# Side-chain replacements in a nanobody against a cyanobacterial Rubisco small subunit

The target was a cyanobacterial sequence assigned to the small subunit of ribulose bisphosphate carboxylase (Rubisco), possibly a single domain of it. The site spanned two helices, a strand near the C-terminus and the loops at both ends of the chain. The binder was a 118-residue nanobody (VHH).

Target sequence: MNGSLTIAWIREVLSQKFYIGVEQADTRRFRANSWSDCGVIRATQEEEAIAAVAQLLQRYPHQYVRLFSINPGTRQRGSGLVIQQPDVL

Starting nanobody: EVQLVESGGGLVQAGGSLRLSCAASGSISSVLTSRWYRQAPGKQRELVASIILGRVKNYVDSVKGRFTISRDNAENTLYLQMNSLKPEDTAVYYCWDRYEGVGLSSYWGQGTQVTVSS

The two are predicted to dock like this:
Amino acid sequence: MNGSLTIAWIREVLSQKFYIGVEQADTRRFRANSWSDCGVIRATQEEEAIAAVAQLLQRYPHQYVRLFSINPGTRQRGSGLVIQQPDVL
Amino acid sequence: EVQLVESGGGLVQAGGSLRLSCAASGSISSVLTSRWYRQAPGKQRELVASIILGRVKNYVDSVKGRFTISRDNAENTLYLQMNSLKPEDTAVYYCWDRYEGVGLSSYWGQGTQVTVSS
Repeated sequence: MNGSLTIAWIREVLSQKFYIGVEQADTRRFRANSWSDCGVIRATQEEEAIAAVAQLLQRYPHQYVRLFSINPGTRQRGSGLVIQQPDVL
Repeated sequence: EVQLVESGGGLVQAGGSLRLSCAASGSISSVLTSRWYRQAPGKQRELVASIILGRVKNYVDSVKGRFTISRDNAENTLYLQMNSLKPEDTAVYYCWDRYEGVGLSSYWGQGTQVTVSS
């Protein structure tokens, strides 16, 4: 029923007890793979994590936004998921 | 490709209510963000309401407390409940969706007319 790729990704990360890192980039930085840190979401409840992600998407409405998982034990980051890009007009 | 079709517009007296719908069809992935815009004659299109990931809602100040955006993901339909309508709400209302996945594509509807008589 819920086909949201982003929500499914968040759910998987939380099931592993990982945190969610967030980065943003304008088009130039995106092409250069040069992302700015937007902080870490440490919510453990799905709805809190979804709301936090959605608020960041609202804050950066014209930027690329990507999420990545963070294993708090090893401090390794997982692969990223780009969930927003600038409008193409 | 996705097509968005608005419905529910019409003529209503001031103080009345309307519910706009925006049905999505075609090759549909999950919606990231949905918005309602409106454009009155001679004015630029303005954002009215948005909903992100089905969770975070925002409204332009002039409609707060009167309009409610919502989405039925099972029906791929976006709604705008408009209460306490004013002549100033007269406009063509447009829906806009951005979809998740490759490309993060966005689409506009063709619009539905809302006319509020005094």

Residues are numbered sequentially along each chain, not by an antibody scheme. In the starting model, the nanobody's CDR2 lay against the target helix bearing Glu47 to Gln58, CDR1 sat near target Ser4 and Leu57, and CDR3 reached target Ser4 to Thr6 and Ile83 to Asp87.

Every structure, and every gain, loss or tie, was computed rather than measured. Each step made one replacement in the best design so far, called the reference, which changed only when a variant outranked it.

## Step 1: Arg55Asn

Binder Arg55, in CDR2, formed a salt bridge with target Glu47 and lay against Ile50. Its replacement by asparagine was evaluated for its effect on binding, and the prediction was unfavorable. Asn55 hydrogen-bonded to Glu47 but no longer reached Ile50, and binder Leu104 lost target Ile83 and Gln84. The short, neutral amide probably made a poor substitute for arginine.

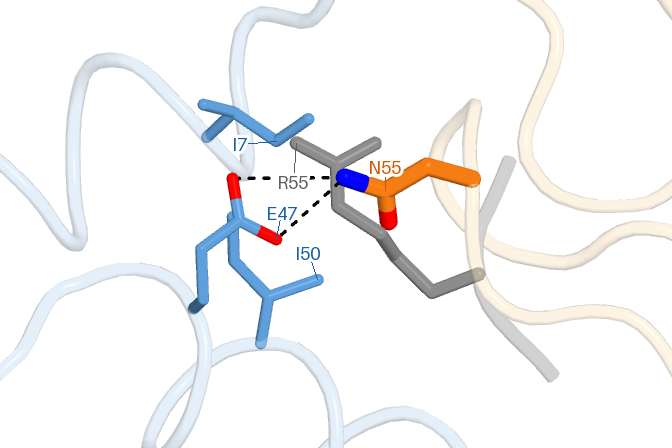
Arg55Asn beside target Ile7, Glu47 and Ile50, with the old side chain gray, the new one orange and target residues blue. Here and below, any dashes link polar atoms that lie close in one sampled model; the text follows the consensus of the predictions, so the two can differ.

## Step 2: Arg55Val

The same arginine, with its contacts to target Glu47 and Ile50, was next replaced by valine. The variant was predicted to bind about as well as the reference, and was not kept. Val55 gave up the salt bridge but still touched Ile50, suggesting that a nonpolar side chain could compensate for the missing charge.

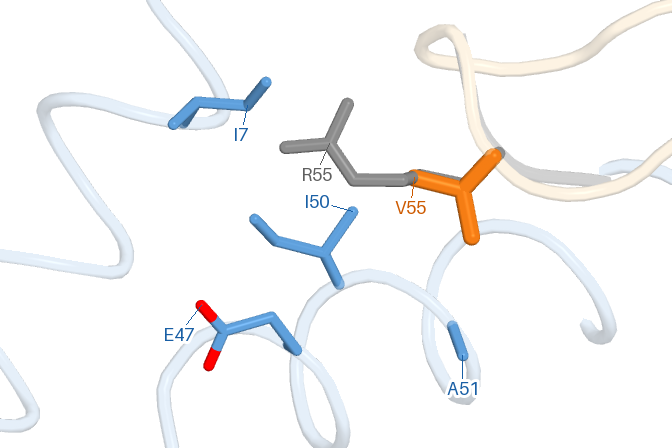
Arg55Val with target Ile7, Glu47, Ile50 and Ala51.

## Step 3: Leu32Tyr

Binder Leu32, in CDR1, rested against target Leu57. The tyrosine variant's affinity was estimated to be far lower than that of the reference. Tyr32 kept Leu57, reached Ile83 and hydrogen-bonded to Gln84, but binder Leu53 and Leu104 lost target Val53 and Ile83, respectively. The ring may have crowded its neighbors off their hydrophobic partners.

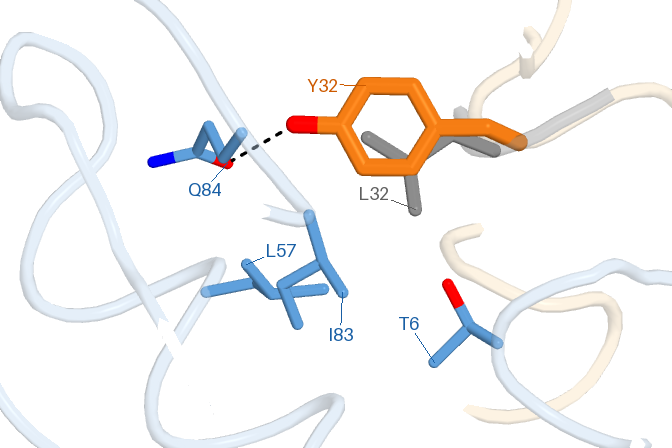
Leu32Tyr with target Thr6, Leu57, Ile83 and Gln84.

## Step 4: Gly103Gln

Binder Gly103, in CDR3, hydrogen-bonded through its backbone to target Gln85. With glutamine here, the complex was predicted to form as readily as before. Gln103 only grazed Gln85, while the backbone of binder Leu104 took over the hydrogen bond. The interaction apparently just moved along the loop, and the reference stood.

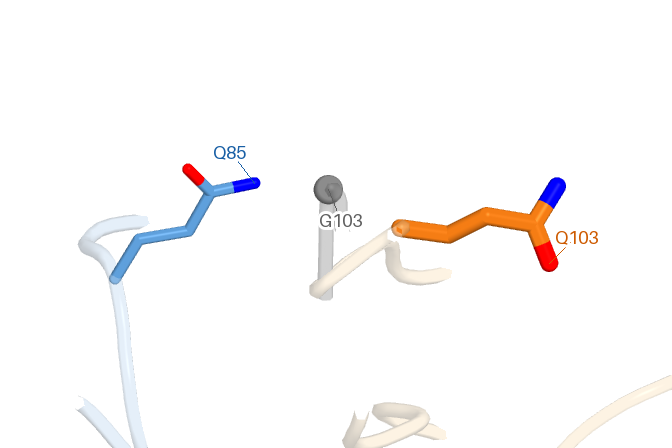
Gly103Gln with target Gln85.

## Step 5: Leu32Arg

Binder Leu32, the partner of target Leu57, was replaced by arginine. Affinity was expected to decrease. Arg32 hydrogen-bonded to target Gln84 but abandoned Leu57, and binder Leu104 again lost target Ile83. As with tyrosine, a large side chain with a polar tip seemed ill suited to this hydrophobic spot.

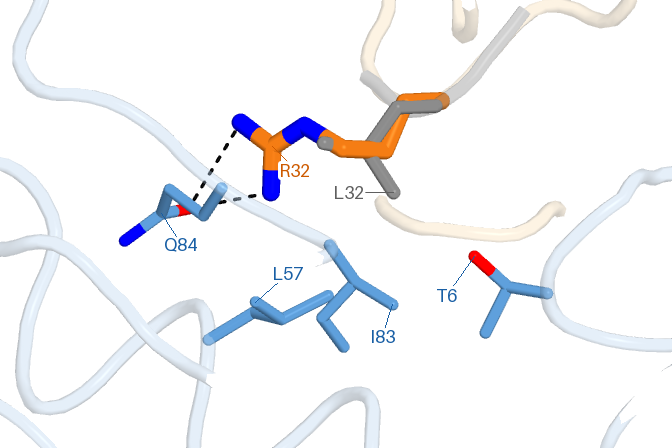
Leu32Arg with target Thr6, Leu57, Ile83 and Gln84.

## Step 6: Glu100Ile

Binder Glu100, in CDR3, lay along target Ser4 to Thr6, hydrogen-bonding to Ser4, Thr6 and the backbone of Leu5 and Thr6. Against the reference, isoleucine was predicted to leave the nanobody a far poorer binder. The variant could not be placed reliably on the target. A carboxylate is well suited to the exposed backbone amides at the start of a helix, and isoleucine, which cannot accept their hydrogen bonds, probably removed an anchor.

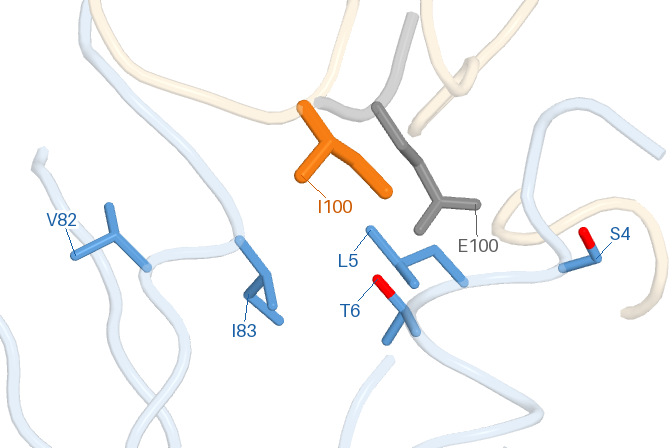
Glu100Ile with target Ser4, Leu5, Thr6, Val82 and Ile83.

## Step 7: Ser106Gln

Binder Ser106, in CDR3, had no consistent contact with the target. The predicted effect of glutamine on binding was favorable, and this variant became the reference. Gln106 lay against target Asp87 and Val88 and hydrogen-bonded to the Val88 backbone, while binder Ser30 gained a bond to the target Leu5 backbone. The longer side chain probably bridged a gap to the C-terminal tail that serine could not span.

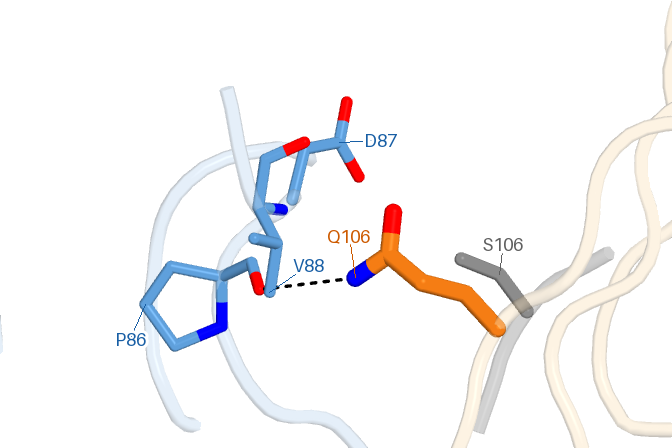
Ser106Gln with target Pro86, Asp87 and Val88.

## Step 8: Ser30Thr

Binder Ser30, in CDR1, touched target Ser4 and hydrogen-bonded to the backbone of Gly3 and Leu5. The threonine variant was predicted to bind about as well, and was not adopted. Thr30 kept only the Ser4 contact, so those hydrogen bonds apparently contributed little.

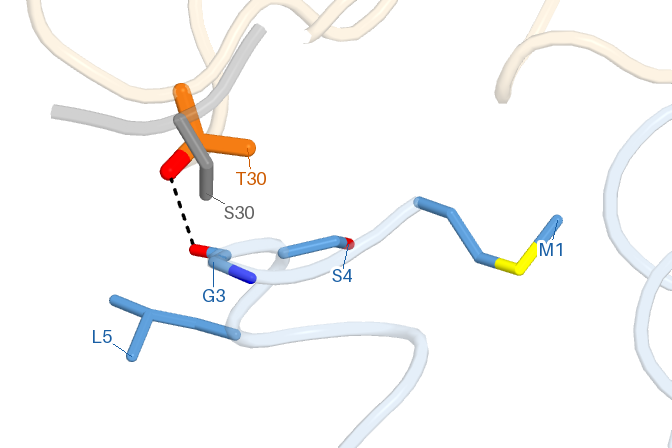
Ser30Thr with target Met1, Gly3, Ser4 and Leu5.

## Step 9: Ile52Pro

Binder Ile52, in CDR2, covered Ala54, Leu57 and Gln58 on the target helix. The proline variant's affinity was estimated to be lower than that of the reference. The nanobody shifted position, Pro52 merely brushed target Asn2 and Gln58, and binder Leu32 lost target Leu57. Proline probably removed useful hydrophobic bulk and may also have distorted the loop.

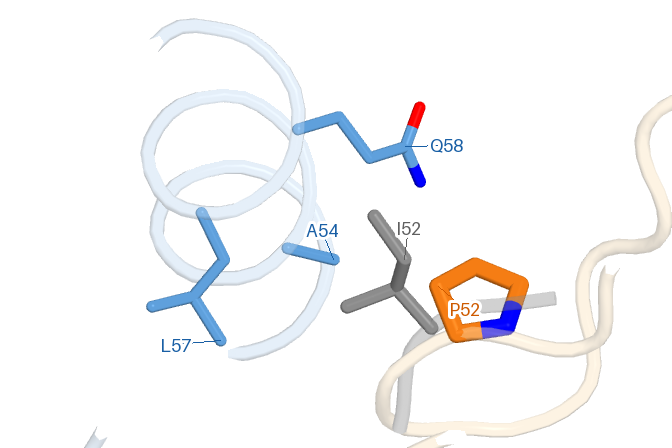
Ile52Pro with target Ala54, Leu57 and Gln58.

## Step 10: Gly101Tyr

Binder Gly101, in CDR3, made no lasting contact with the target. With tyrosine in its place, the complex was predicted to form less readily. Tyr101 found no partner either, and binder Leu53 lost target Ile50. The contacts offered little explanation, although the loop may need glycine's flexibility next to Glu100.

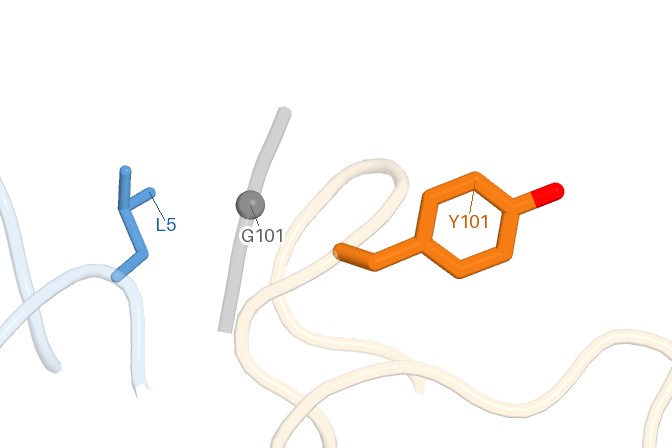
Gly101Tyr with target Leu5.

## Step 11: Arg55Gln

Binder Arg55, still paired with target Glu47 and touching Ile50, was replaced by glutamine. Affinity was expected to fall. Gln55 kept Ile50 but lost the salt bridge, and binder Ser30 lost its bond to the target Leu5 backbone. Valine had shed the same salt bridge without penalty, albeit in an earlier reference, so that loss was not a full explanation. Neutral amides may offer neither arginine's charge nor valine's hydrophobicity.

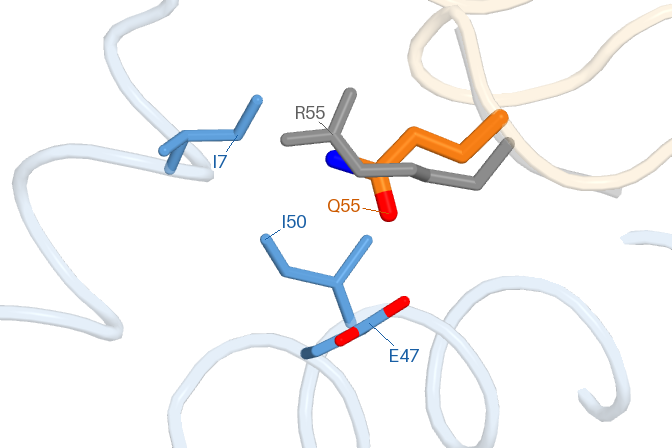
Arg55Gln with target Ile7, Glu47 and Ile50.

## Step 12: Asn58Phe

Binder Asn58, in CDR2, touched only target Gln58. Phenylalanine was predicted to make the nanobody a better binder, and was carried forward with Gln106. Phe58 spread across target Ala54, Gln55 and Gln58, although binder Leu32 lost target Leu57 and Gln84. The flat ring probably buried more of the helix face, where a small alanine left room beside the glutamines.

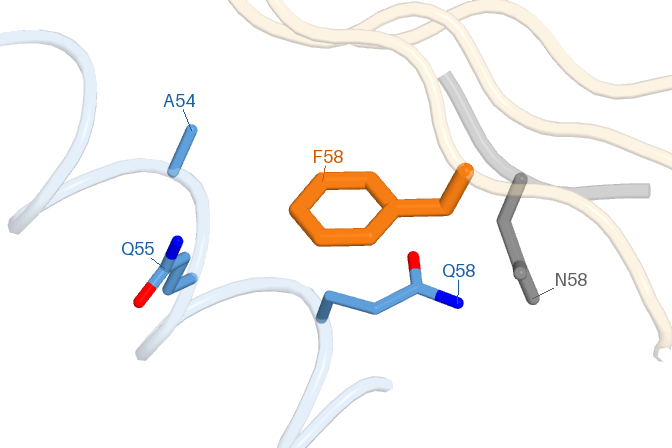
Asn58Phe with target Ala54, Gln55 and Gln58.

## Step 13: Arg98Leu

Binder Arg98, in CDR3, formed a salt bridge with target Asp87, lay against Gln85 and hydrogen-bonded to its backbone. Leucine was evaluated here, and the computed effect on binding was favorable, so it joined the reference. Leu98 kept only the nonpolar contact with Gln85. However, binder Arg35 gained contact with target Pro61 and a hydrogen bond to Gln84, and binder Tyr37 bonded to target Asp87. Removing a long, charged side chain may have let these residues settle against the target.

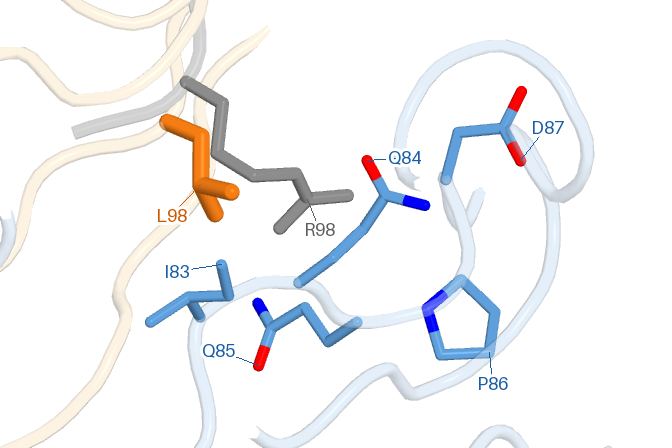
Arg98Leu with target Ile83, Gln84, Gln85, Pro86 and Asp87.

## Step 14: Arg35Pro

Binder Arg35, in CDR1, now formed a salt bridge with target Asp87, touched Pro61 and hydrogen-bonded to Gln84 and the Pro61 backbone. The proline variant was predicted to bind far worse. Pro35 made no stable contact, and binder Tyr37 and Trp108 lost interactions with target Asp87 and Val88, respectively. Loss of the polar network was a likely cause, though proline may also have disturbed the nanobody's fold.

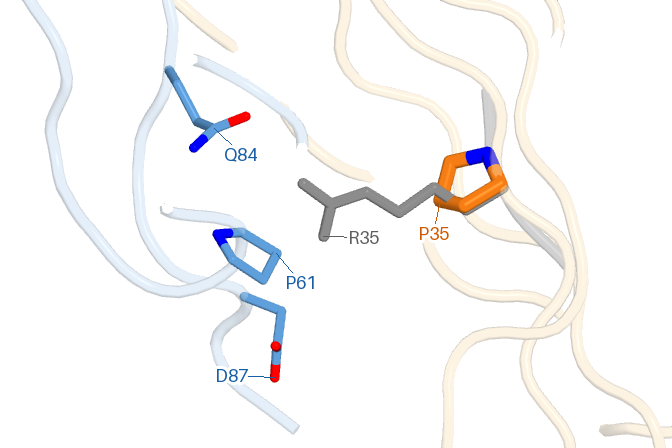
Arg35Pro with target Pro61, Gln84 and Asp87.

## Step 15: Phe58Val

Binder Phe58, spanning target Ala54, Gln55 and Gln58, was replaced by valine. The variant's affinity was estimated to be below that of the reference. Val58 reached only Gln58, binder Ser50 lost its hydrogen bond to that residue, and binder Arg35 lost its salt bridge to target Asp87. Together with the asparagine comparison, this suggested that the breadth of the ring mattered, beyond hydrophobicity alone.

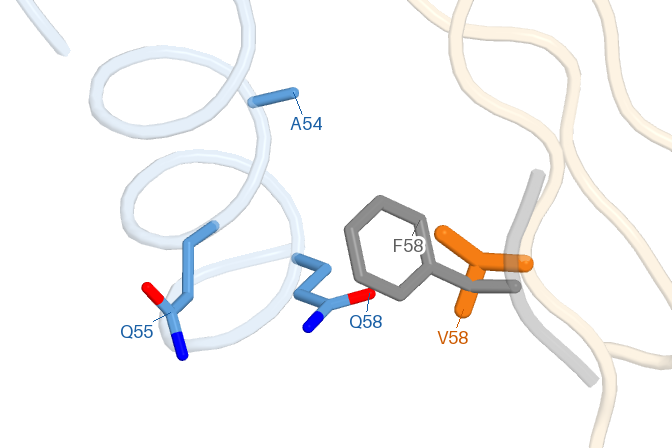
Phe58Val with target Ala54, Gln55 and Gln58.

## Step 16: Ser29Glu

Binder Ser29, in CDR1, had no regular partner on the target. Upon replacement by glutamate, the modelled complex formed about as readily, and the reference was retained. Glu29 also stayed clear of the target, so its charge presumably had nothing to act on.

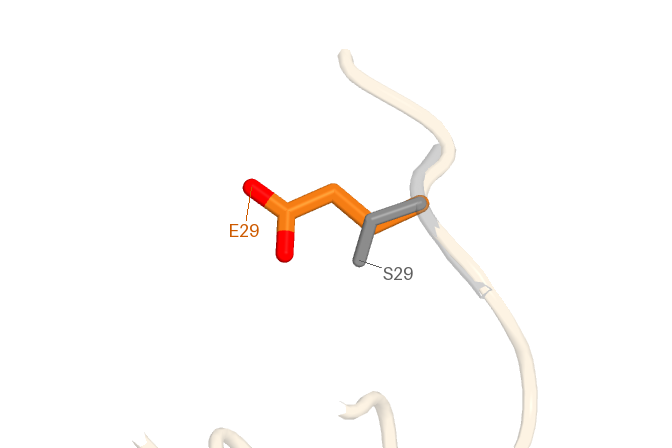
Ser29Glu, with no target residue close enough to be drawn.

## Step 17: Leu32Val

In the current reference, binder Leu32 rested against target Ile83. With valine, affinity was expected to stay about the same, and leucine was kept. Val32 made only light contact with target Gly3, Thr6 and Ile83, while binder Ile52 regained target Gln58. The position seemed to tolerate a smaller aliphatic residue better than it had tolerated larger, polar ones.

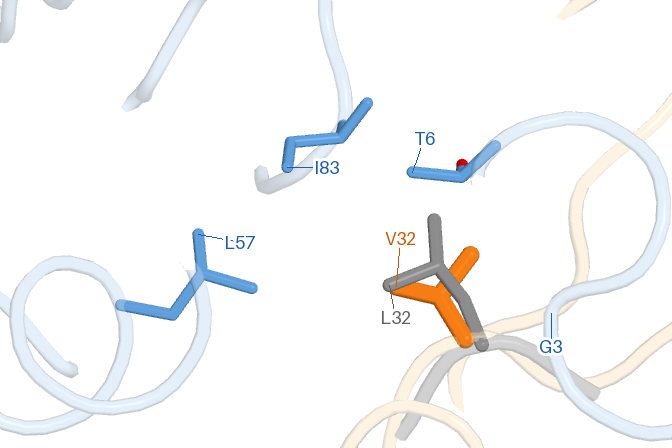
Leu32Val with target Gly3, Thr6, Leu57 and Ile83.

## Step 18: Ser30Tyr

Binder Ser30 now hydrogen-bonded only to the target Gly3 backbone. Tyrosine was predicted to leave binding essentially unchanged, and was not adopted. Tyr30 traded that bond for surface contact with Gly3 and Ser4. As with threonine, the result suggested a permissive position at the rim of the interface.

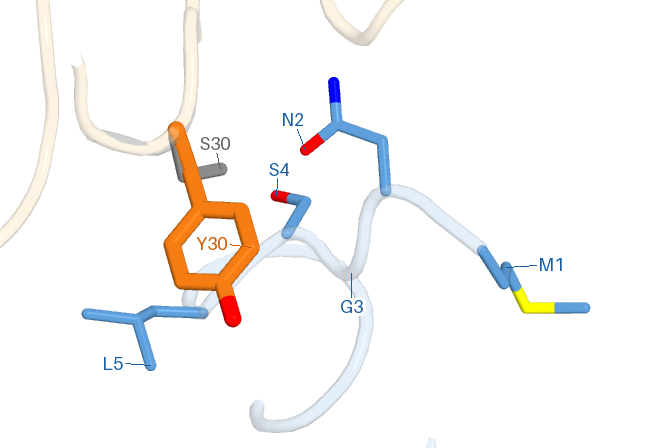
Ser30Tyr with target Met1, Asn2, Gly3, Ser4 and Leu5.

## The resulting design

The best design was the one reached in step 13, carrying Ser106Gln, Asn58Phe and Arg98Leu. It was predicted to bind far better than the starting nanobody, and its interface was modelled with confidence.

Final nanobody: EVQLVESGGGLVQAGGSLRLSCAASGSISSVLTSRWYRQAPGKQRELVASIILGRVKFYVDSVKGRFTISRDNAENTLYLQMNSLKPEDTAVYYCWDLYEGVGLSQYWGQGTQVTVSS

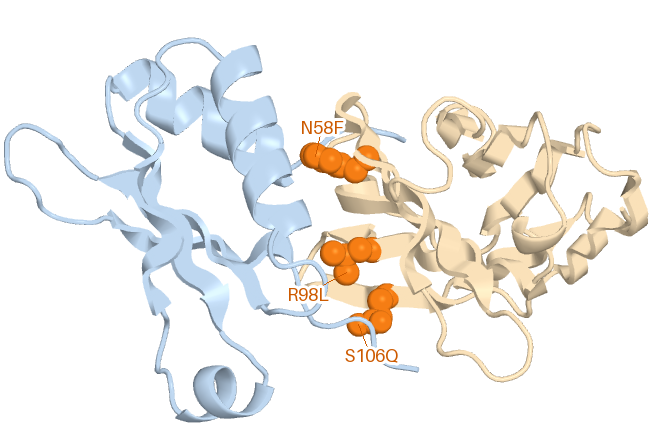
The whole final complex, with the target pale blue, the binder pale orange and side chains that differ from the start as orange spheres.

## What the target wants from a binder

The predictions favored polar side chains facing both ends of the target chain. Binder Glu100 supplied hydrogen-bond acceptors for target Ser4 to Thr6, and binder Arg35 linked target Pro61, Gln84 and Asp87. Replacing either was very costly, though each was tested with only one substitute. At binder position 106, a glutamine long enough to reach the backbone of the target's tail was preferred to serine.

Along the target helix, the predictions favored hydrophobic coverage: isoleucine at binder position 52 and a broad aromatic ring at 58. Binder Leu53 and Leu104 also made hydrophobic contacts but were never varied. Binder position 32 suited a compact aliphatic residue, 55 accepted arginine or valine, and 98 did better with leucine than with arginine. Positions 29, 30 and 103 tolerated the replacements tried, without gain.

The predictions disfavored large polar residues at binder position 32, neutral amides at 55, proline at 35 or 52, and tyrosine in place of Gly101. An added hydrogen bond did not guarantee a predicted gain, nor a lost salt bridge a penalty. What a replacement did to its neighbors often appeared to matter as much as its own contacts.